Client: What is the starting design, and how does it sit on the target?

Consultant: It is an antibody Fv against the DUF1292 domain-containing protein from Gelderlandvirus. Every structure and outcome here is a computed prediction, untested by experiment.

Target: MTVMNFKGVGREATVIDTSFDEISVLNLDVIEHDYQGQNYELVSIIRKDADGNTEISLMKAEAEKLRDYLNVVLPTMKGNE

Starting design: VH: QVQLQESGPGLVKPSETLSLTCTVSGGSISSEYYLWTWIRQSPGKGLEWIGHIHHSGKTSYNPSLKSRLTISIDTSKTQFSLKLSSVTAADTAIYYCVRDDILIALDIWGQGTMVTVSS VL: DIQMTQSPSSLSASVGDRVTITCQASQDLSNFLNWYQQKPGKAPKLLIYDSKKLQTGVPSRFSGSGSGTDFTFTISSLQPEDIATYFCQHIKIKPSAFGGGTKVEIK

In silico complex, binder last:
Amino acid sequence: MTVMNFKGVGREATVIDTSFDEISVLNLDVIEHDYQGQNYELVSIIRKDADGNTEISLMKAEAEKLRDYLNVVLPTMKGNE
Amino acid sequence: QVQLQESGPGLVKPSETLSLTCTVSGGSISSEYYLWTWIRQSPGKGLEWIGHIHHSGKTSYNPSLKSRLTISIDTSKTQFSLKLSSVTAADTAIYYCVRDDILIALDIWGQGTMVTVSS
Amino acid sequence: DIQMTQSPSSLSASVGDRVTITCQASQDLSNFLNWYQQKPGKAPKLLIYDSKKLQTGVPSRFSGSGSGTDFTFTISSLQPEDIATYFCQHIKIKPSAFGGGTKVEIK
């Protein structure tokens, strides 16, 4: 059974999944990054579960490609339940 | 509010099994968000993560203790427990039961119970 | 396993002083590091999680910063009730580990 809680505050969102008798948290945000005198914004993806925590940051262009990929594949995927 | 309380013998003989119970009051033990955790503290090794259990029964153990360690949960009694077999003087410590909120951290601690391994 | 090196092991400061404690990890933690306060005879208390997030009810004089392998905990203006031992903890991967602690005393 999947229990998902989505709450947006500004540009932050948190999704909680309890499928397969396991908890995972996906935290999504937009963070600032300074590189060579330029300020960029990145999409931060944090996954937390019982075994550990992982962070991935995406450039806007990478996030756009991810969005496009997901739009193509999600309609064809089996659900978790 | 939510409180955790350790209970069990304070003195254990070498080679025997250390057995502790944590009673959770003022809240549910069956929440998806929580990992029910054992931590110990000794002068020699400081704070040491022992392991945790989810209300589903799934566990994770410190590899250094795994061969001697069992953590279990009884949701009907709102309790989780620790058994550590074949104890030595190195297992003498204050033992804490702790709620690990996966969105936060170790946010609610029991008061701790001293366990001494001695003949 | 990830090793945590905390320094200093002890310090003494006056009321009102700025206090800084550091933790260094043997591997990249991203921001997955917490700070705890332990007063004598008591269990640890969570102050800061995920490097810089302040736990509910914790005074704003406590703060954290850093990412990767180097982390800093700061008390902006030391108060008498802040006498305690402070610990960092990584939560990057299980088993998690704690730093050795920093005992803070008033001169």
């Amino acid at each position: 059974m999947t229990v998902m809680n989505f709450k947006g505050v500004g540009r932050e969102a948190t999704v909680i999944d309890t499928s397969f008798d396991e908890i995972s948290v996906l935290n999504l945000d937009v963070i600032e990054h300074d590189y060579q005198g330029q300020n960029y914004e990145l999409v931060s993806i944090i996954r937390k579960d019982a075994d550990g925590n992982t962070e991935i940051s995406l450039m806007k262009a990478e996030a756009e490609k991810l969005r496009d990929y997901l739009n193509v594949v999600l309609p064809t995927m089996k659900g978790n339940e | 509010q939510v409180q955790l309380q350790e209970s069990g013998p304070g003195l254990v003989k070498p080679s025997e099994t250390l057995s502790l119970t944590c009673t959770v009051s003022g809240g549910s033990i069956s929440s998806e968000y929580y990992l029910w955790t054992w931590i110990r503290q000794s002068p020699g090794k400081g704070l040491e993560w022992i392991g945790h259990i989810h209300h589903s029964g799934k566990t994770s153990y410190n590899p250094s203790l795994k061969s001697r360690l069992t953590i279990s949960i009884d949701t009907s009694k709102t309790q989780f427990s620790l058994k550590l077999s074949s104890v030595t003087a190195a297992d003498t410590a204050i033992y804490y039961c702790v709620r690990d909120d996966i969105l936060i951290a170790l946010d609610i601690w029991g008061q701790g119970t001293m366990v001494t391994v001695s003949s | 396993d990830i090793q945590m090196t905390q320094s200093p092991s002890s310090l003494s400061a006056s009321v009102g002083d700025r206090v800084t404690i550091t933790c260094q990890a043997s591997q990249d933690l991203s921001n997955f590091l917490n700070w705890y306060q332990q007063k004598p005879g008591k269990a640890p208390k969570l102050l800061i999680y995920d490097s810089k997030k302040l736990q509910t009810g914790v005074p704003s004089r406590f703060s954290g910063s850093g990412s990767g392998t180097d982390f800093t905990f700061t008390i902006s203006s030391l108060q008498p009730e802040d006498i305690a031992t402070y610990f960092c903890q990584h939560i990057k991967i299980k088993p998690s580990a704690f730093g050795g602690g920093t005992k803070v005393e008033i001169k």

Numbering runs sequentially along each chain. Heavy-chain CDR-H1 and CDR-H2 meet the target around I16 to I23, including an acidic loop, while CDR-H3 reaches I23, V25 and K48. The light chain covers the strands and turn from target I46 to E55.

Client: The first candidate is heavy-chain Y33F/H54Y/S60K. What happens?

Consultant: Y33 rests against target I16 and I23, while H54 only grazes target D21, and S60 target D51. Predicted binding is improved, and this becomes the working design. F33 adds target T18, and Y54 meets E22 and A50 and hydrogen-bonds to the I23 backbone. K60 remains marginal. The larger ring at 54 may help, but no single mutation can take the credit.

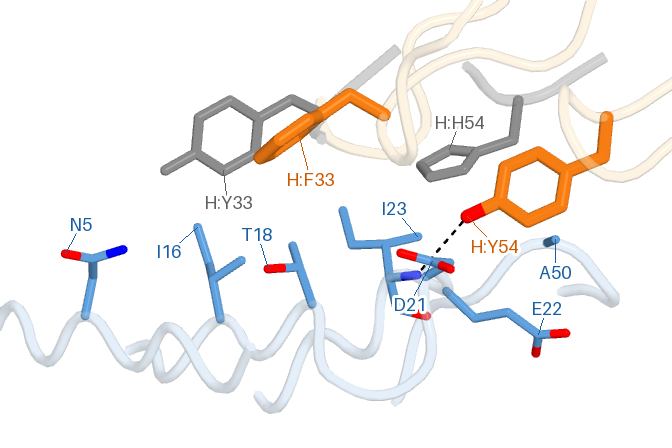
Heavy-chain Y33F and H54Y near target I16, T18 and D21 to I23, with old side chains gray, new ones orange and target residues blue. These views use one predicted model apiece and draw its polar contacts as dashes; the text goes by what most predictions agree on, which may be fewer bonds.

Client: What about light-chain F32Y?

Consultant: This CDR-L1 ring lies against target I46, K48, N53, T54 and E55. Predicted binding is sharply reduced, so F32 stays. No reliable pose emerges, leaving the cause uncertain, but the site may have no room or partner for an added hydroxyl.

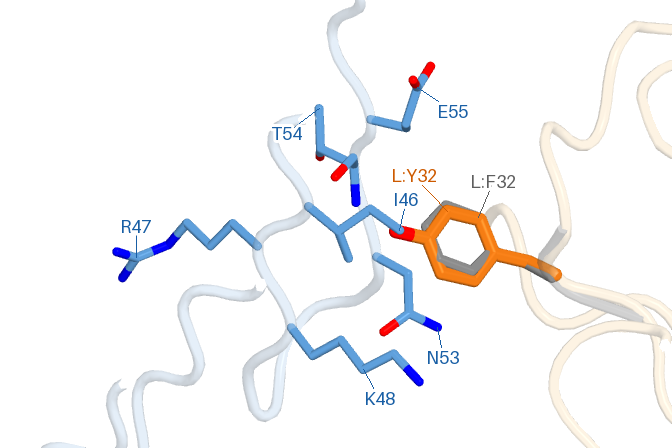
Light-chain F32Y laid onto the earlier design's pose, beside target I46 to K48 and N53 to E55.

Client: And its neighbor, light-chain N31K?

Consultant: N31 just brushes target I46. The mutation improves predicted binding and joins the working design. Lysine also makes only slight contact here, while the heavy chain adjusts: Y54 gains packing against target D21 and I23 but loses its hydrogen bond. The contacts offer no clear explanation.

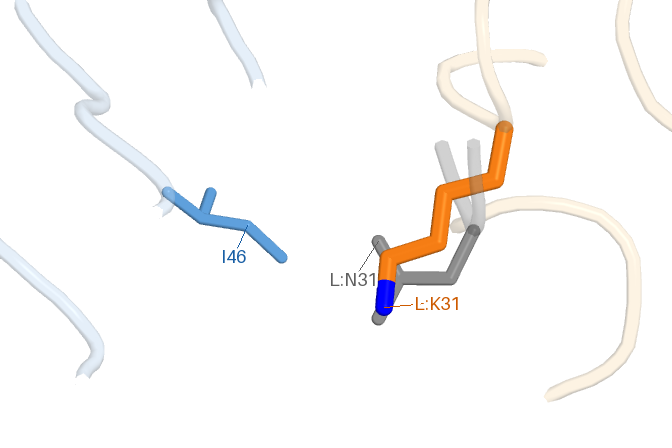
Light-chain N31K beside target I46.

Client: How does heavy-chain L35F fare?

Consultant: L35, in CDR-H1, contacts target A50. Predicted binding is improved, and F35 is carried forward. The ring reaches target E22 and I23 as well as A50, probably filling space between the two loops. Heavy-chain K60 also settles against target D51, and heavy-chain I102 against V25.

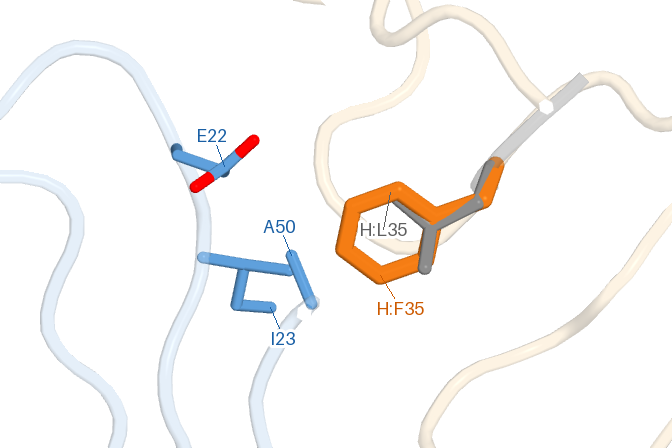
Heavy-chain L35F among target E22, I23 and A50.

Client: Suppose we make heavy-chain K60Y.

Consultant: In the working design, K60 lies against target D51 and forms a salt bridge with it. With tyrosine, predicted binding is reduced, so lysine stays. Y60 merely skims A50 and D51, and losing the charge pair is the likely cost.

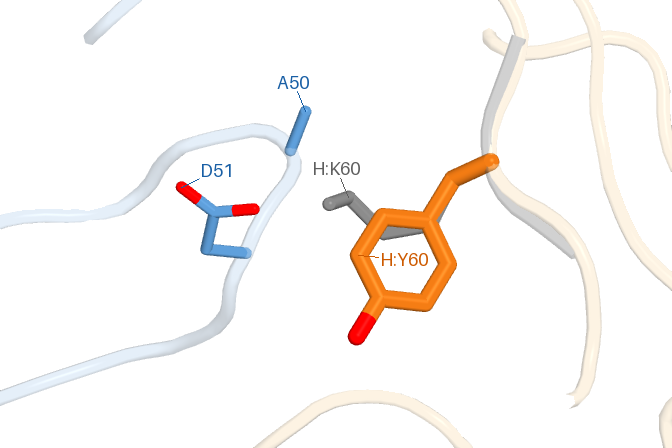
Heavy-chain K60Y near target A50 and D51.

Client: What does heavy-chain S56T do?

Consultant: S56, in CDR-H2, touches target D21 and hydrogen-bonds to its backbone. Predicted binding is unchanged, and serine is retained. Threonine makes the same contacts, so its extra methyl seems to add nothing.

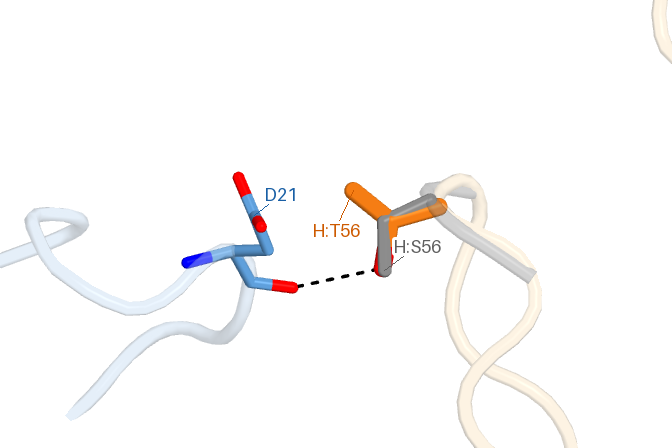
Heavy-chain S56T beside target D21.

Client: And heavy-chain Y34D?

Consultant: Y34 has no consistent contact with the target. The mutation leaves predicted binding about the same and is not kept. Aspartate makes no steady contact either, which probably explains why so different a side chain is tolerated.

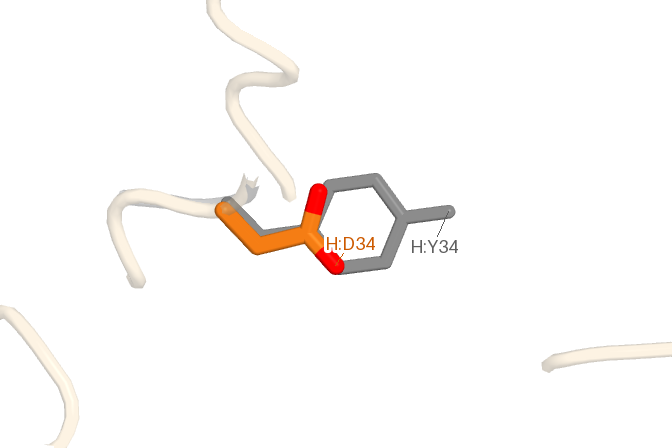
Heavy-chain Y34D, with no target residue close enough to be drawn.

Client: What if heavy-chain F33L comes with light-chain I91T/I93S?

Consultant: F33 sits against target I16 and I23. In CDR-L3, I91 hydrogen-bonds through its backbone to target N53, and I93 grazes target D51 and G52. Predicted binding is essentially unchanged, so the working design stands. L33 has looser contacts, T91 adds a hydrogen bond to N53, and S93 stays peripheral. Small gains and losses could be cancelling.

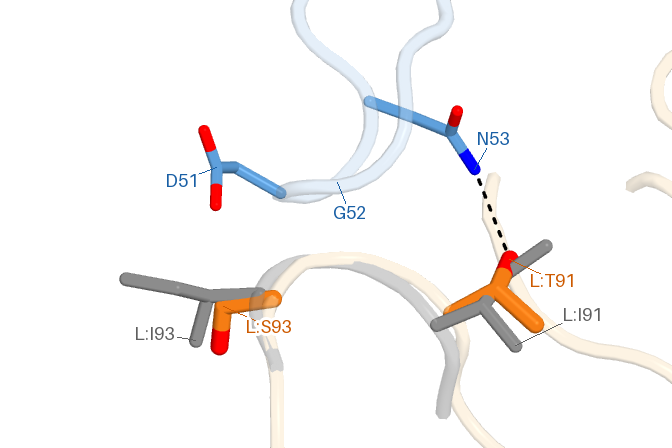
Light-chain I91T/I93S near target D51, G52 and N53.

Client: Then what about light-chain I91T alone?

Consultant: I91 offers that backbone bond to target N53. Again predicted binding holds level, and isoleucine stays. Threonine keeps the bond and adds the second one, apparently without net benefit, perhaps because polar groups must give up water to pair.

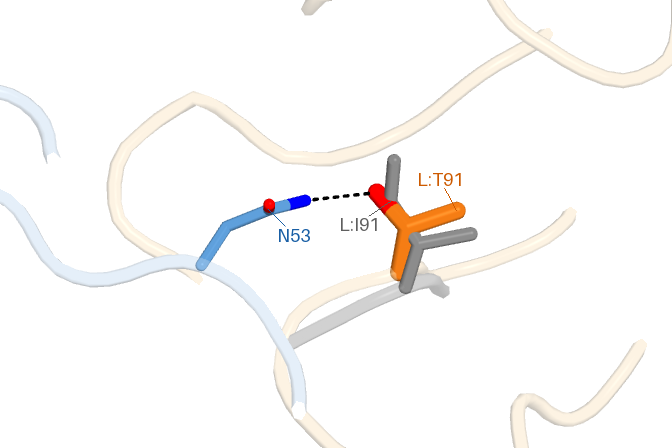
Light-chain I91T beside target N53.

Client: Next is heavy-chain F33A/S56W with light-chain F32R.

Consultant: F33 covers target I16 and I23, S56 bonds to the target D21 backbone, and F32 meets target I46 and N53 to E55. Predicted binding is greatly reduced, and the candidate is dropped. There is no dependable pose to inspect. Removing two rings and enlarging a small polar residue could each do harm, and their effects cannot be separated.

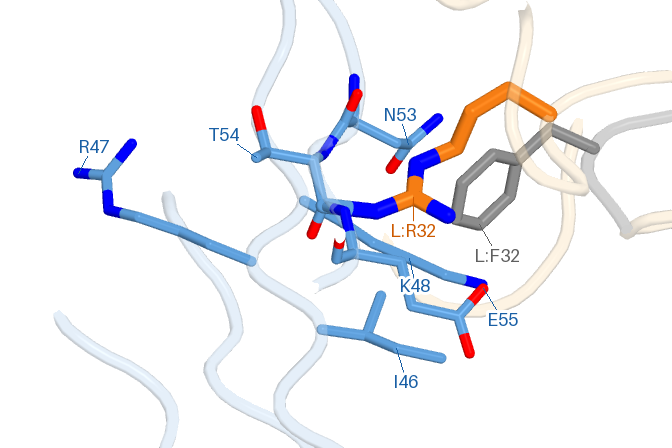
Light-chain F32R with target I46 to K48 and N53 to E55.

Client: How about light-chain S30K?

Consultant: S30 hydrogen-bonds to target E55. Predicted binding shows no real change, so serine remains. Lysine hardly reaches E55 and forms no salt bridge. Placing opposite charges near each other does not guarantee that they pair.

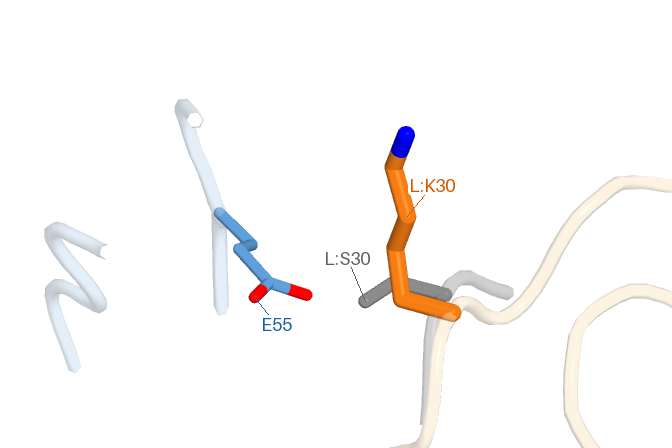
Light-chain S30K near target E55.

Client: And heavy-chain F35I?

Consultant: F35 spans target E22, I23 and A50. The swap reduces predicted binding, and phenylalanine is kept. Isoleucine only brushes I23 and A50, and heavy-chain F33 loses its packing against I23. Since leucine also does less well, the ring's size and shape seem to matter beyond hydrophobicity alone.

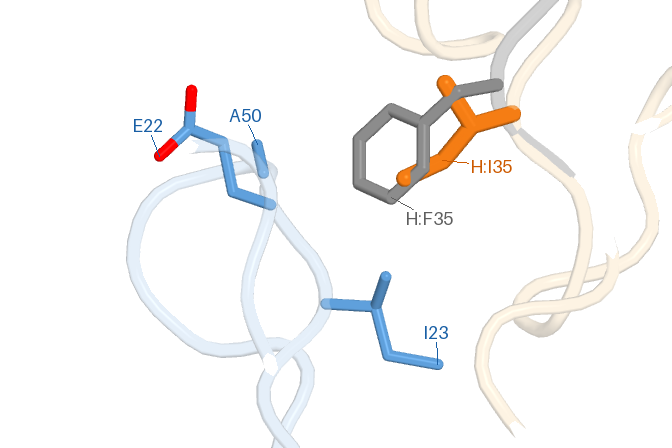
Heavy-chain F35I near target E22, I23 and A50.

Client: What happens with light-chain I91N?

Consultant: The contact at stake is again the I91 backbone bond to target N53. Predicted binding is unchanged, and the mutation is set aside. Asparagine preserves the bond, as threonine does, consistent with the main chain doing the work.

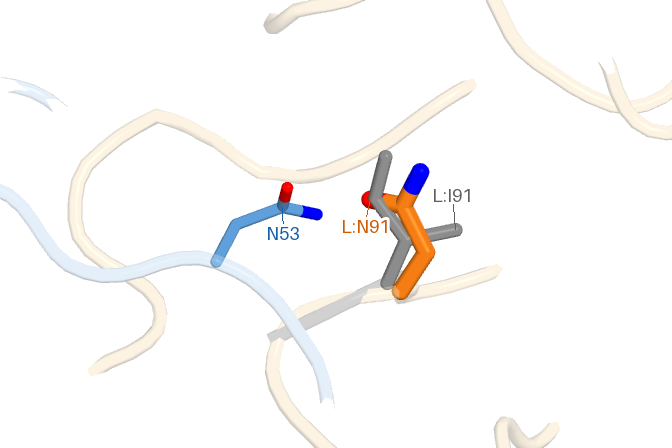
Light-chain I91N beside target N53.

Client: Consider heavy-chain F33M/Y54L with light-chain K94R.

Consultant: F33 contacts target I16 and I23, and Y54 lies along target D21 to I23. K94 rests against target D51 and hydrogen-bonds to the A50 and D51 backbones. Together the mutations reduce predicted binding, so none is adopted. M33 keeps only I23, L54 has no steady contact, and heavy-chain S56 lets go of D21. R94 adds a bond to the target D49 backbone but loses the D51 packing. A looser hold on the acidic loop is a plausible cause, though no mutation is isolated.

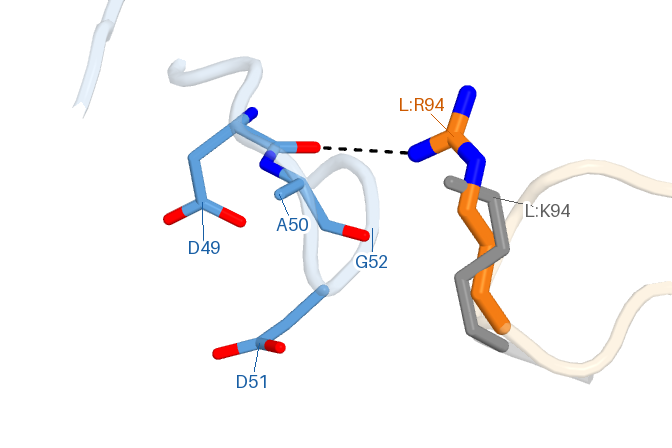
Light-chain K94R beside target D49 to G52.

Client: And heavy-chain Y54L with light-chain F32V/I91Y?

Consultant: Y54 lines target D21 to I23, F32 covers target I46 and N53 to E55, and I91 bonds to N53. Here predicted binding is reduced by a large margin, and the working design stands. L54 touches only target A50, V32 retains only N53, and Y91 keeps the backbone bond. Heavy-chain S56 again loses D21, and light-chain D28 comes near the like-charged target E55. Losing aromatic contact in both chains probably hurts, but the blame cannot be divided.

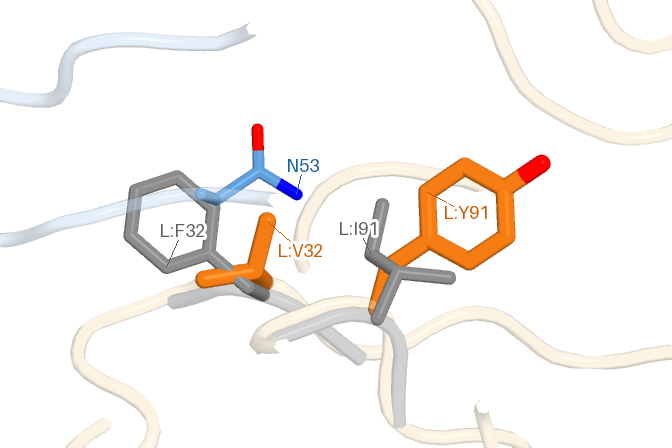
Light-chain F32V/I91Y near target N53, with the old binder laid onto the new pose.

Client: What about light-chain I93V?

Consultant: I93 has only glancing contact with target D51 and G52. Predicted binding stays much the same, and isoleucine remains. Valine is equally peripheral, so the missing carbon probably matters little.

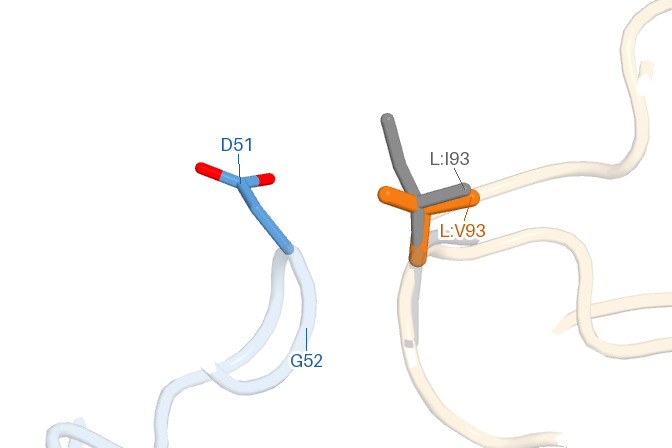
Light-chain I93V near target D51 and G52.

Client: Which design is best overall?

Consultant: The one with heavy-chain Y33F/L35F/H54Y/S60K and light-chain N31K. Its predicted binding is greatly improved over the start, with moderate confidence in the modelled interface.

Final design: VH: QVQLQESGPGLVKPSETLSLTCTVSGGSISSEFYFWTWIRQSPGKGLEWIGHIYHSGKTKYNPSLKSRLTISIDTSKTQFSLKLSSVTAADTAIYYCVRDDILIALDIWGQGTMVTVSS VL: DIQMTQSPSSLSASVGDRVTITCQASQDLSKFLNWYQQKPGKAPKLLIYDSKKLQTGVPSRFSGSGSGTDFTFTISSLQPEDIATYFCQHIKIKPSAFGGGTKVEIK

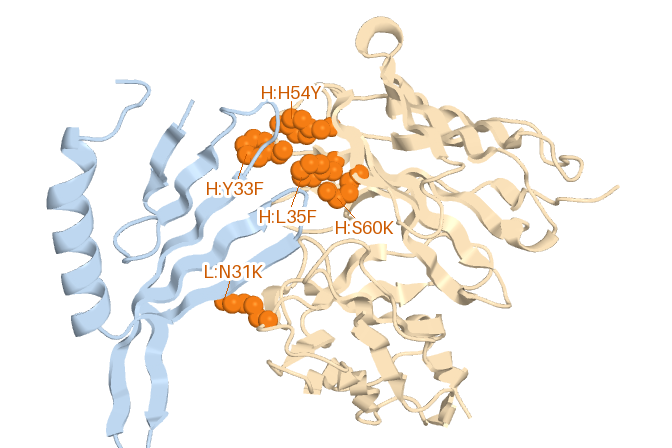
The whole final complex, with the target pale blue, the binder pale orange and side chains that differ from the start as orange spheres.

Client: So what does this target want from a binder?

Consultant: The predictions favor phenylalanine at light-chain 32, against target I46 and N53 to E55, and at heavy-chain 35, between target I23 and A50. They favor lysine at heavy-chain 60 to pair with target D51, and at light-chain 31 for less clear reasons. Heavy-chain Y54 along the acidic loop and a hydrophobic residue at heavy-chain 33 also look useful, though that evidence comes from combined mutations. Serine or threonine suits heavy-chain 56.

Heavy-chain I102 and L103 supply hydrophobic contact around target V25, and light-chain D50 pairs with target K48, but none of these is varied. CDR-L3 holds the target's A50 to N53 turn largely through backbone bonds. Light-chain 30, 91 and 93 and heavy-chain 34 tolerate some change without gain. The predictions argue against replacing light-chain F32, even with tyrosine, shrinking heavy-chain F35 to an aliphatic side chain, or giving up the charge at heavy-chain 60.